Client: How does an antibody grip a site that mixes greasy side chains, which are best hidden from water, with charged ones, which are costly to bury without a partner? The target is a lipocalin-like domain-containing protein from Actinomycetes.

Target: MTIVGEWDVLIKTPIGSLVVTYAFSPDEDGLRGTATLNGETMSLRDISVDGDTVTWQQSVTKPMRLNLEFDVIVTGDQLNGHSRAGRLPRSKVTGTRRG

Starting antibody Fv: VH: QVQLPESGPRLVKPSETLSLTCSVSGESITNDYFYWTWIRQHPGKGLEWIGNIQYDGSTIYSPSLKTRLTISIDTSKNQFYLRLNSATAADTAVYYCARFGFNDDDDDDDDDDIMVWGQGTTVTVSS VL: DIVMTQSPLSLPVTPGEPASISCRSSQSHEKSDEFNYLDWYLQKPGQSPQLLIYLVSNRFSGVPDRFSGSGSGTYFTLKISRVEAEDVGVYYCMQIHGGLTTFGQGTKVEIK

Consultant: It has to offer nonpolar surface and polar partners, each in the appropriate place. All structures and outcomes here are computed, so a verdict on binding describes predicted interface quality with no experiment behind it. Numbering is sequential along each chain, and each variant is compared with the current lead, initially the starting design.

Client: What comes of heavy-chain Phe100 to Leu with light-chain Gly99 to Asp?

Consultant: The modelled interface deteriorates. Phe100, in CDR-H3, rests against target Met64, while Gly99, in CDR-L3, has no consistent contact. The variant has no reliable predicted placement. Either the missing ring or the added charge could be responsible.

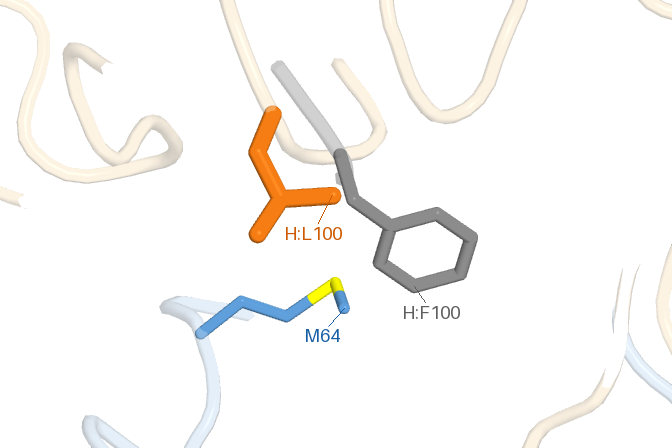
Heavy-chain Phe100 to Leu near target Met64, with the old side chain gray, the new one orange and target residues blue, as in all close-ups. Each close-up shows one of several predicted models, with close polar atoms joined by dashes; the text counts only contacts that most of the models share.

Client: And heavy-chain Asp56 to Ala?

Consultant: This makes the modelled interface deteriorate. Asp56, in CDR-H2, forms a salt bridge with target Lys62, and without it the antibody finds no dependable position. A methyl group cannot balance lysine's charge, so the pairing probably helps anchor the loop.

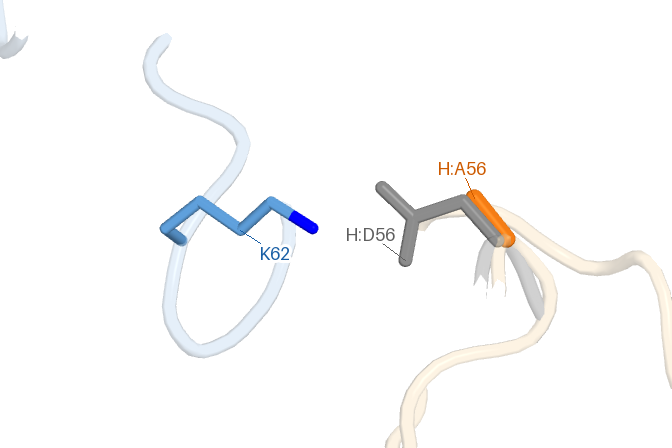
Heavy-chain Asp56 to Ala near target Lys62, overlaid on the earlier pose.

Client: What about heavy-chain Asp32 to Tyr?

Consultant: The modelled interface deteriorates. Asp32, in CDR-H1, lies against target Arg65, making a salt bridge and a hydrogen bond between backbones. Tyrosine leaves the placement uncertain. It could in principle keep the backbone bond, so lost charge or added bulk is the likelier cause.

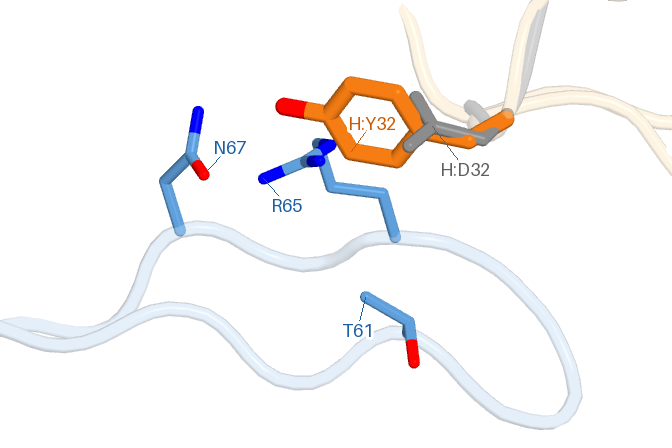
Heavy-chain Asp32 to Tyr near target Thr61, Arg65 and Asn67, overlaid on the earlier pose.

Client: How does heavy-chain Phe100 to Asp fare?

Consultant: With aspartate the modelled interface deteriorates, and no trustworthy arrangement emerges. Phenylalanine offers target Met64 a nonpolar face, whereas a carboxylate would probably shed water there with little in return.

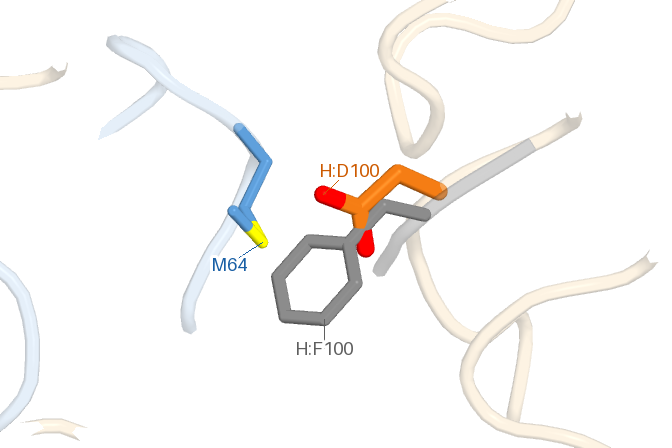
Heavy-chain Phe100 to Asp near target Met64, overlaid on the earlier pose.

Client: Suppose heavy-chain Ser58 goes to Met?

Consultant: The modelled interface deteriorates, leaving the binding geometry unresolved. Ser58, in CDR-H2, hydrogen-bonds to target Lys62. Methionine is longer and lacks the hydroxyl, so it plausibly disrupts the polar cradle that Ser58 forms with heavy-chain Gln54 and Asp56.

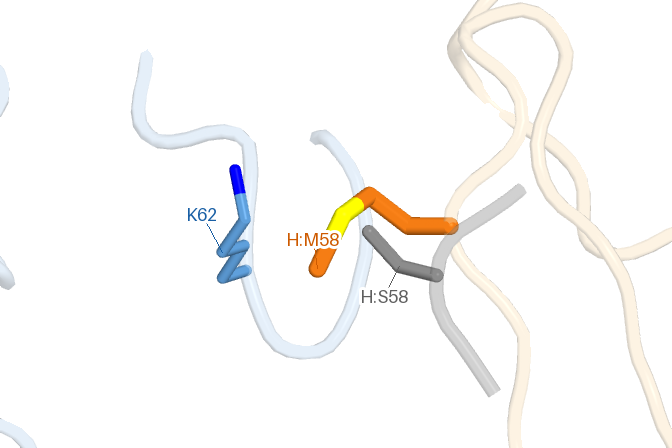
Heavy-chain Ser58 to Met near target Lys62.

Client: What does heavy-chain Phe102 to Met do?

Consultant: It causes the modelled interface to deteriorate. This CDR-H3 ring nestles against target Leu66 and Leu88, and methionine yields no convincing placement. Both side chains are nonpolar, which suggests that the ring's breadth and rigidity matter.

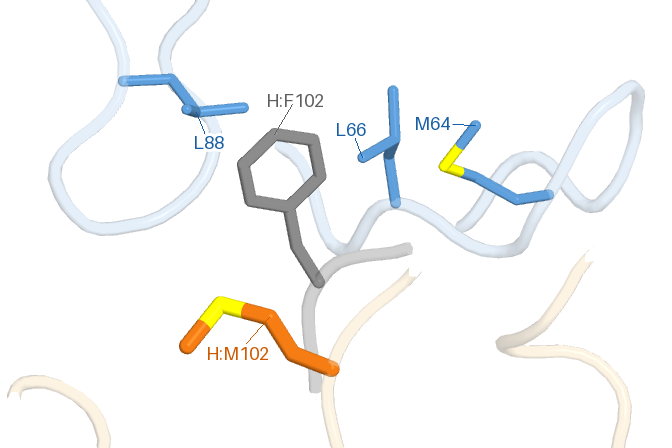
Heavy-chain Phe102 to Met near target Met64, Leu66 and Leu88, overlaid on the earlier pose.

Client: How about light-chain Phe35 to Tyr with light-chain Leu55 to Tyr?

Consultant: The modelled interface improves, and this variant becomes the current lead. In CDR-L2, Tyr55 keeps leucine's contacts with target Pro14 and Pro89 and adds Leu88. In CDR-L1, Tyr35 loses phenylalanine's contact with target Pro14. Aromatic rings sit well against proline, making Tyr55 a plausible source of the gain, though neither mutation is tested alone.

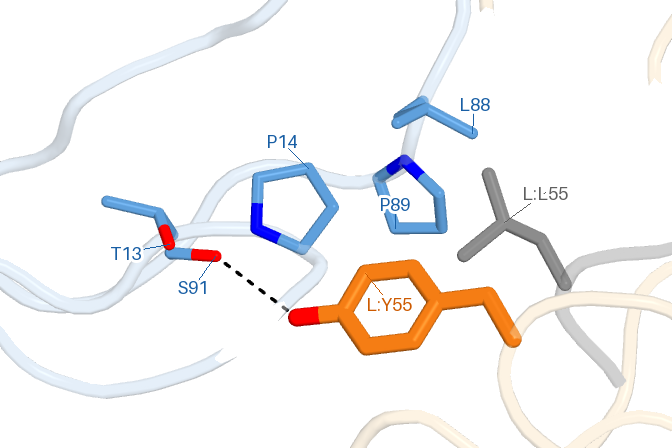
Light-chain Leu55 to Tyr near target Thr13, Pro14, Leu88, Pro89 and Ser91.

Client: And heavy-chain Phe34 to Ser with light-chain Tyr55 to Asn?

Consultant: The modelled interface holds about level, so the current lead stays. The antibody sits differently: Asn55 meets target Ile15 in place of Pro14, Leu88 and Pro89, and heavy-chain position 34, in CDR-H1, trades a glancing touch on target Met64 for one on Pro89. The new arrangement may compensate for the lost rings.

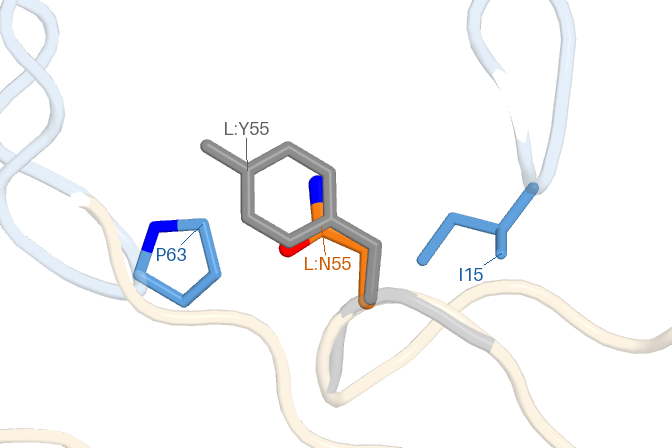
Light-chain Tyr55 to Asn near target Ile15 and Pro63, with the old binder overlaid on the new pose.

Client: What happens with light-chain Ile96 to Asn?

Consultant: Here the modelled interface improves, and Asn96 is carried forward. The CDR-L3 isoleucine leans on target Ile15, while asparagine only grazes Pro14. Meanwhile heavy-chain Phe102 gains contact with target Pro14. Neighbouring loops may settle better, but the contacts do not fully explain the gain.

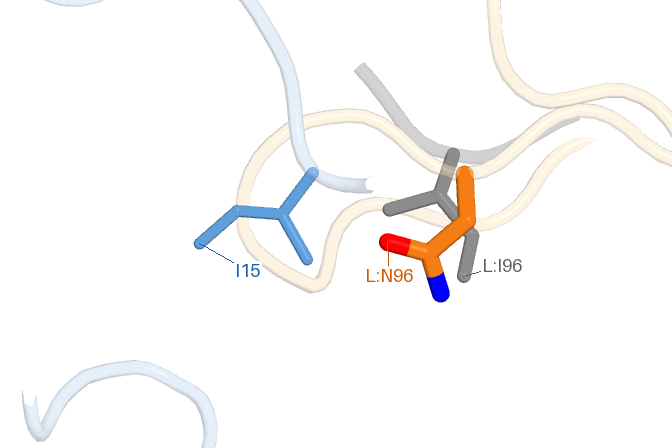
Light-chain Ile96 to Asn near target Ile15.

Client: And heavy-chain Tyr33 to Asp?

Consultant: The modelled interface deteriorates sharply. Tyr33, in CDR-H1, lies along target Arg65 and hydrogen-bonds to Asn67, whereas aspartate gives no credible placement. A negative charge near arginine sounds attractive, but this short side chain probably cannot replace the ring's surface or the hydroxyl's reach.

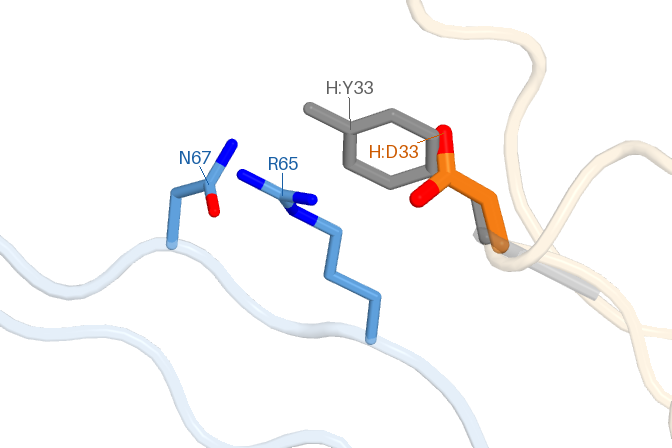
Heavy-chain Tyr33 to Asp near target Arg65 and Asn67, overlaid on the earlier pose.

Client: What of heavy-chain Phe34 to Leu with heavy-chain Phe102 to Ile?

Consultant: Together they make the modelled interface deteriorate, and the antibody adopts another orientation. Ile102 meets target Gly16, where phenylalanine covers Pro14, Leu66 and Leu88. Leu34 brushes target Pro89 instead of Met64. This fits a preference for a ring at 102, although Leu34 may share the blame.

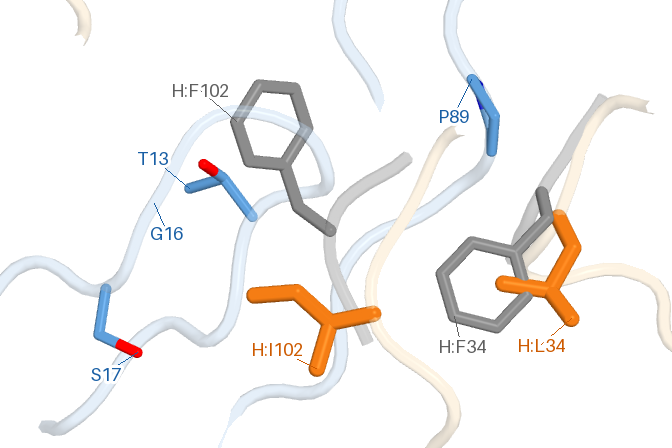
Heavy-chain Phe102 to Ile and Phe34 to Leu near target Thr13, Gly16, Ser17 and Pro89, with the old binder overlaid on the new pose.

Client: How does light-chain Asp33 to Trp turn out?

Consultant: The modelled interface is about as good as before, and the mutation is not kept. Asp33, in CDR-L1, forms a salt bridge with target Lys12. Tryptophan instead enters a largely nonpolar pocket in the target's strands, lined by Ile11, Leu18, Val20, Ala35, Leu37, Met42, Gln58, Val60 and Leu68.

The antibody shifts, and light-chain Tyr35 and Asn36 reach target Met64 and Ile15, respectively. But the salt bridge goes, along with heavy-chain Phe102's contact with target Pro14 and light-chain Gly98's backbone bond to target Ile15. Gains and losses seem to cancel.

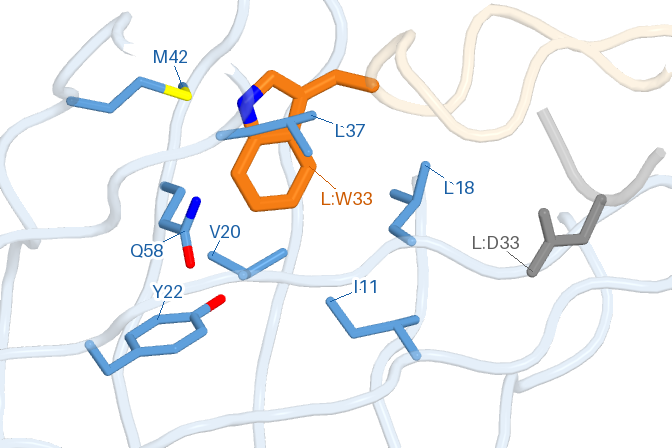
Light-chain Asp33 to Trp among target Ile11, Leu18, Val20, Tyr22, Leu37, Met42 and Gln58, with the old binder overlaid on the new pose.

Client: And light-chain Asp33 to Thr with light-chain Tyr55 to His?

Consultant: A large deterioration of the modelled interface follows. Thr33 gives up the salt bridge to target Lys12 and finds no lasting partner. His55 keeps target Pro14 and Leu88 but loses Pro89 and a hydrogen bond that tyrosine makes to Ser91 in the current lead. Earlier variants change each position without net harm, so the problem here may be that nothing offsets the losses.

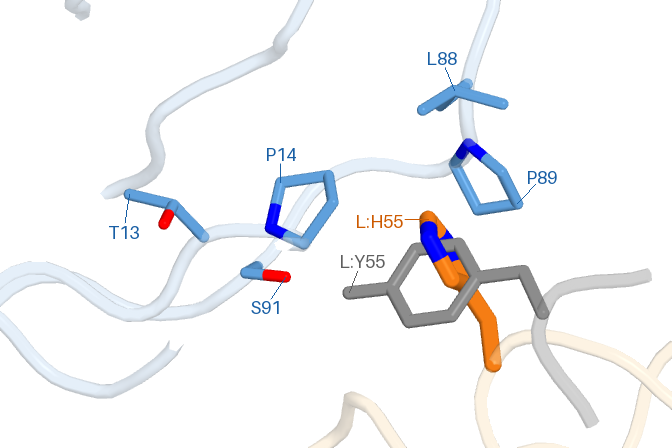
Light-chain Tyr55 to His near target Thr13, Pro14, Leu88, Pro89 and Ser91.

Client: What about heavy-chain Tyr33 to Trp with heavy-chain Gln54 to Gly?

Consultant: The modelled interface deteriorates markedly. Trp33 touches target Arg65 and Asn67 but lacks tyrosine's hydrogen bond. Gly54 loses glutamine's bonds to target Lys62 and the Thr61 backbone, and scarcely reaches Pro63. Heavy-chain Ser58 and Asp104 also lose their bonds to target Lys62 and Asn67, respectively. Heavy-chain Tyr55 picks up the Thr61 backbone, apparently too little to repair the polar network.

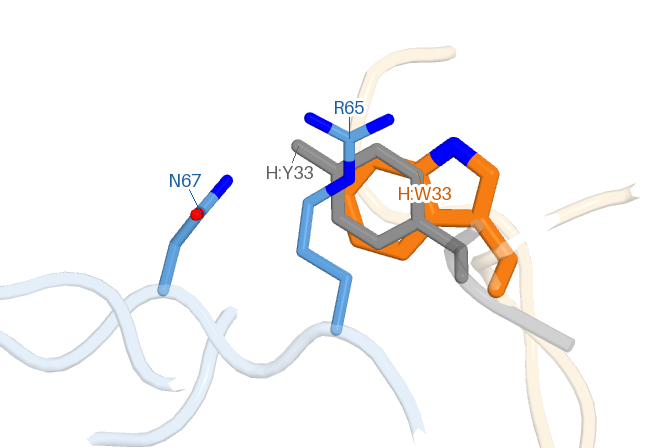
Heavy-chain Tyr33 to Trp near target Arg65 and Asn67.

Client: What follows from light-chain Tyr37 to Met?

Consultant: The modelled interface improves, making this the current lead. The CDR-L1 tyrosine rests on target Pro14, while methionine lies against Lys12 and Gly16. Heavy-chain Phe100 now reaches target Pro14, heavy-chain Ile60 reaches Pro63, and light-chain Tyr35 reaches Leu10. A slimmer, flexible side chain may let the surrounding residues close in.

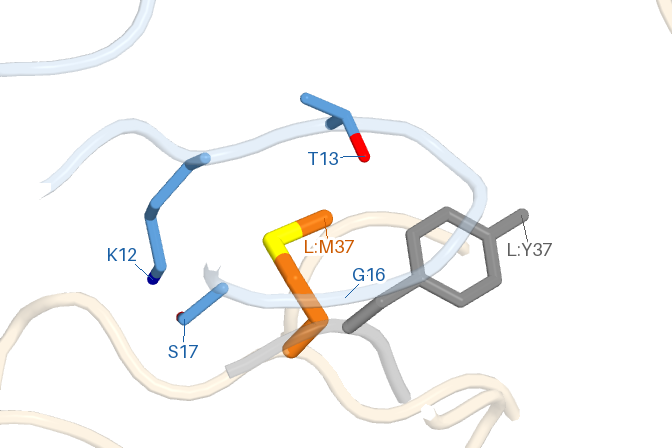
Light-chain Tyr37 to Met near target Lys12, Thr13, Gly16 and Ser17, with the old binder overlaid on the new pose.

Client: And heavy-chain Tyr33 to Val with heavy-chain Asp112 to Asn?

Consultant: The modelled interface deteriorates severely, with no reliable placement left. Valine lacks the ring and hydroxyl that engage target Arg65 and Asn67. Asp112, in CDR-H3, only skims target Arg87. The other results at 33 point toward the missing tyrosine, but the lost charge could contribute.

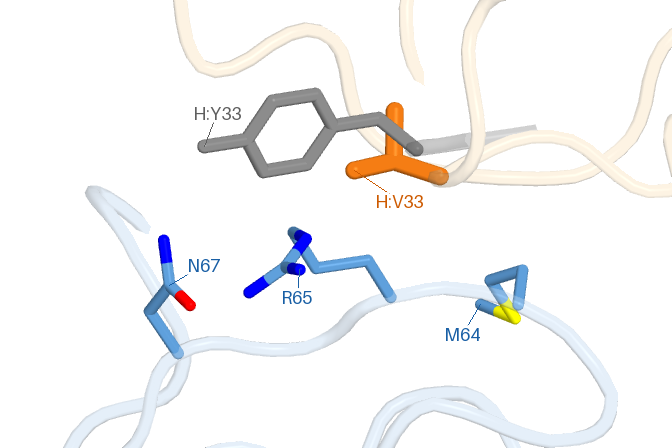
Heavy-chain Tyr33 to Val near target Met64, Arg65 and Asn67, overlaid on the earlier pose.

Client: How does heavy-chain Tyr35 to Gln do?

Consultant: It makes the modelled interface deteriorate greatly. Like the CDR-H1 tyrosine, glutamine touches target Pro63 and Met64, and it even adds a hydrogen bond to the Pro63 backbone. However, heavy-chain Phe100 loses target Pro14, and light-chain Tyr35 loses target Leu10 and Ser17. New hydrogen bonds seem a poor exchange for a broad ring over this nonpolar patch.

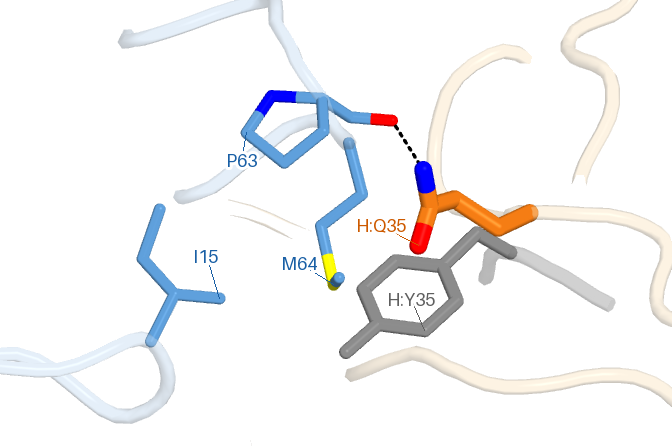
Heavy-chain Tyr35 to Gln near target Ile15, Pro63 and Met64.

Client: What about light-chain Glu30 to Thr with light-chain Glu34 to Trp?

Consultant: The modelled interface improves, and both CDR-L1 mutations are kept. Position 30 has no steady partner before or after. Glu34 has a backbone hydrogen bond with target Lys12, whereas Trp34 sinks among target Ile11, Leu18, Val20, Ala35, Leu37, Met42, Val60 and Leu68.

The antibody shifts, bringing light-chain Tyr35 onto target Pro63 and Met64, and light-chain Asn36 onto target Ile15. Heavy-chain Phe100 leaves target Pro14 and Met64, and heavy-chain Ile60 leaves Pro63. Burying the indole probably drives the gain, though Thr30 may help. Tryptophan at light-chain 33 reaches the same pocket without net benefit, so the entry point or the surrounding mutations seem to matter.

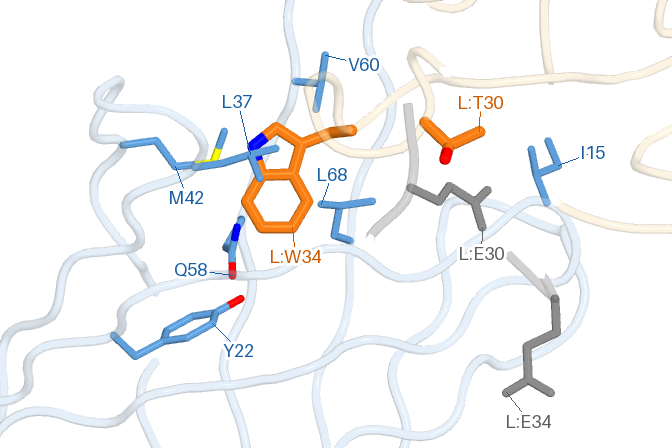
Light-chain Glu34 to Trp and Glu30 to Thr, with target Ile15, Tyr22, Leu37, Met42, Gln58, Val60 and Leu68, and the old binder overlaid on the new pose.

Client: Which design is best overall?

Consultant: That last variant, whose interface is confidently predicted and far better than the starting one. The heavy chain is unchanged, while the light chain carries Glu30 to Thr, Glu34 to Trp, Phe35 to Tyr, Tyr37 to Met, Leu55 to Tyr and Ile96 to Asn.

Final design: VH: QVQLPESGPRLVKPSETLSLTCSVSGESITNDYFYWTWIRQHPGKGLEWIGNIQYDGSTIYSPSLKTRLTISIDTSKNQFYLRLNSATAADTAVYYCARFGFNDDDDDDDDDDIMVWGQGTTVTVSS VL: DIVMTQSPLSLPVTPGEPASISCRSSQSHTKSDWYNMLDWYLQKPGQSPQLLIYYVSNRFSGVPDRFSGSGSGTYFTLKISRVEAEDVGVYYCMQNHGGLTTFGQGTKVEIK

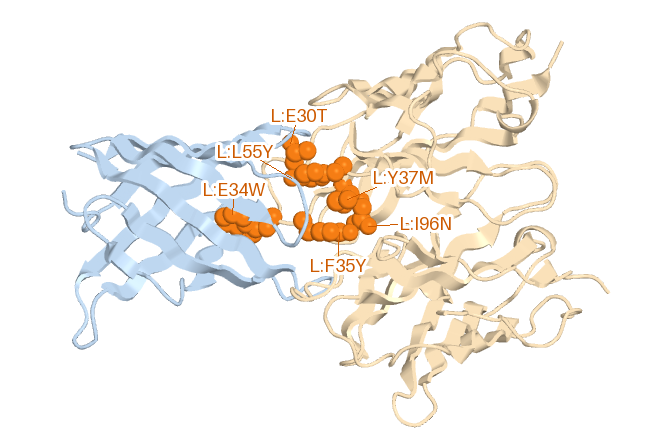
The whole final complex, with the target pale blue, the binder pale orange and side chains that differ from the start as orange spheres.

Client: So what does this target want from a binder?

Consultant: The predictions favor polar partners along the target's loop from Thr61 to Arg65 and at neighbouring Asn67. Heavy-chain Gln54, Asp56 and Ser58 surround target Lys62, heavy-chain Asp32 pairs with Arg65, and heavy-chain Tyr33 lies along that arginine while bonding to Asn67.

They also favor aromatic rings over the nonpolar surfaces: heavy-chain Tyr35 and light-chain Tyr35 on target Pro63 and Met64, heavy-chain Phe102 on Leu88, and light-chain Tyr55 across Pro14, Ile15, Leu88 and Pro89. Tryptophan at light-chain 34 appears to suit the pocket between the strands, while light-chain 37 does better with flexible methionine and light-chain 96 with polar asparagine.

They argue against removing the partners of target Lys62 and Arg65, putting a carboxylate at heavy-chain 100, or replacing the rings at heavy-chain 33, 35 and 102. An added hydrogen bond or a filled pocket is expected to help only if it outweighs what the rest of the interface gives up.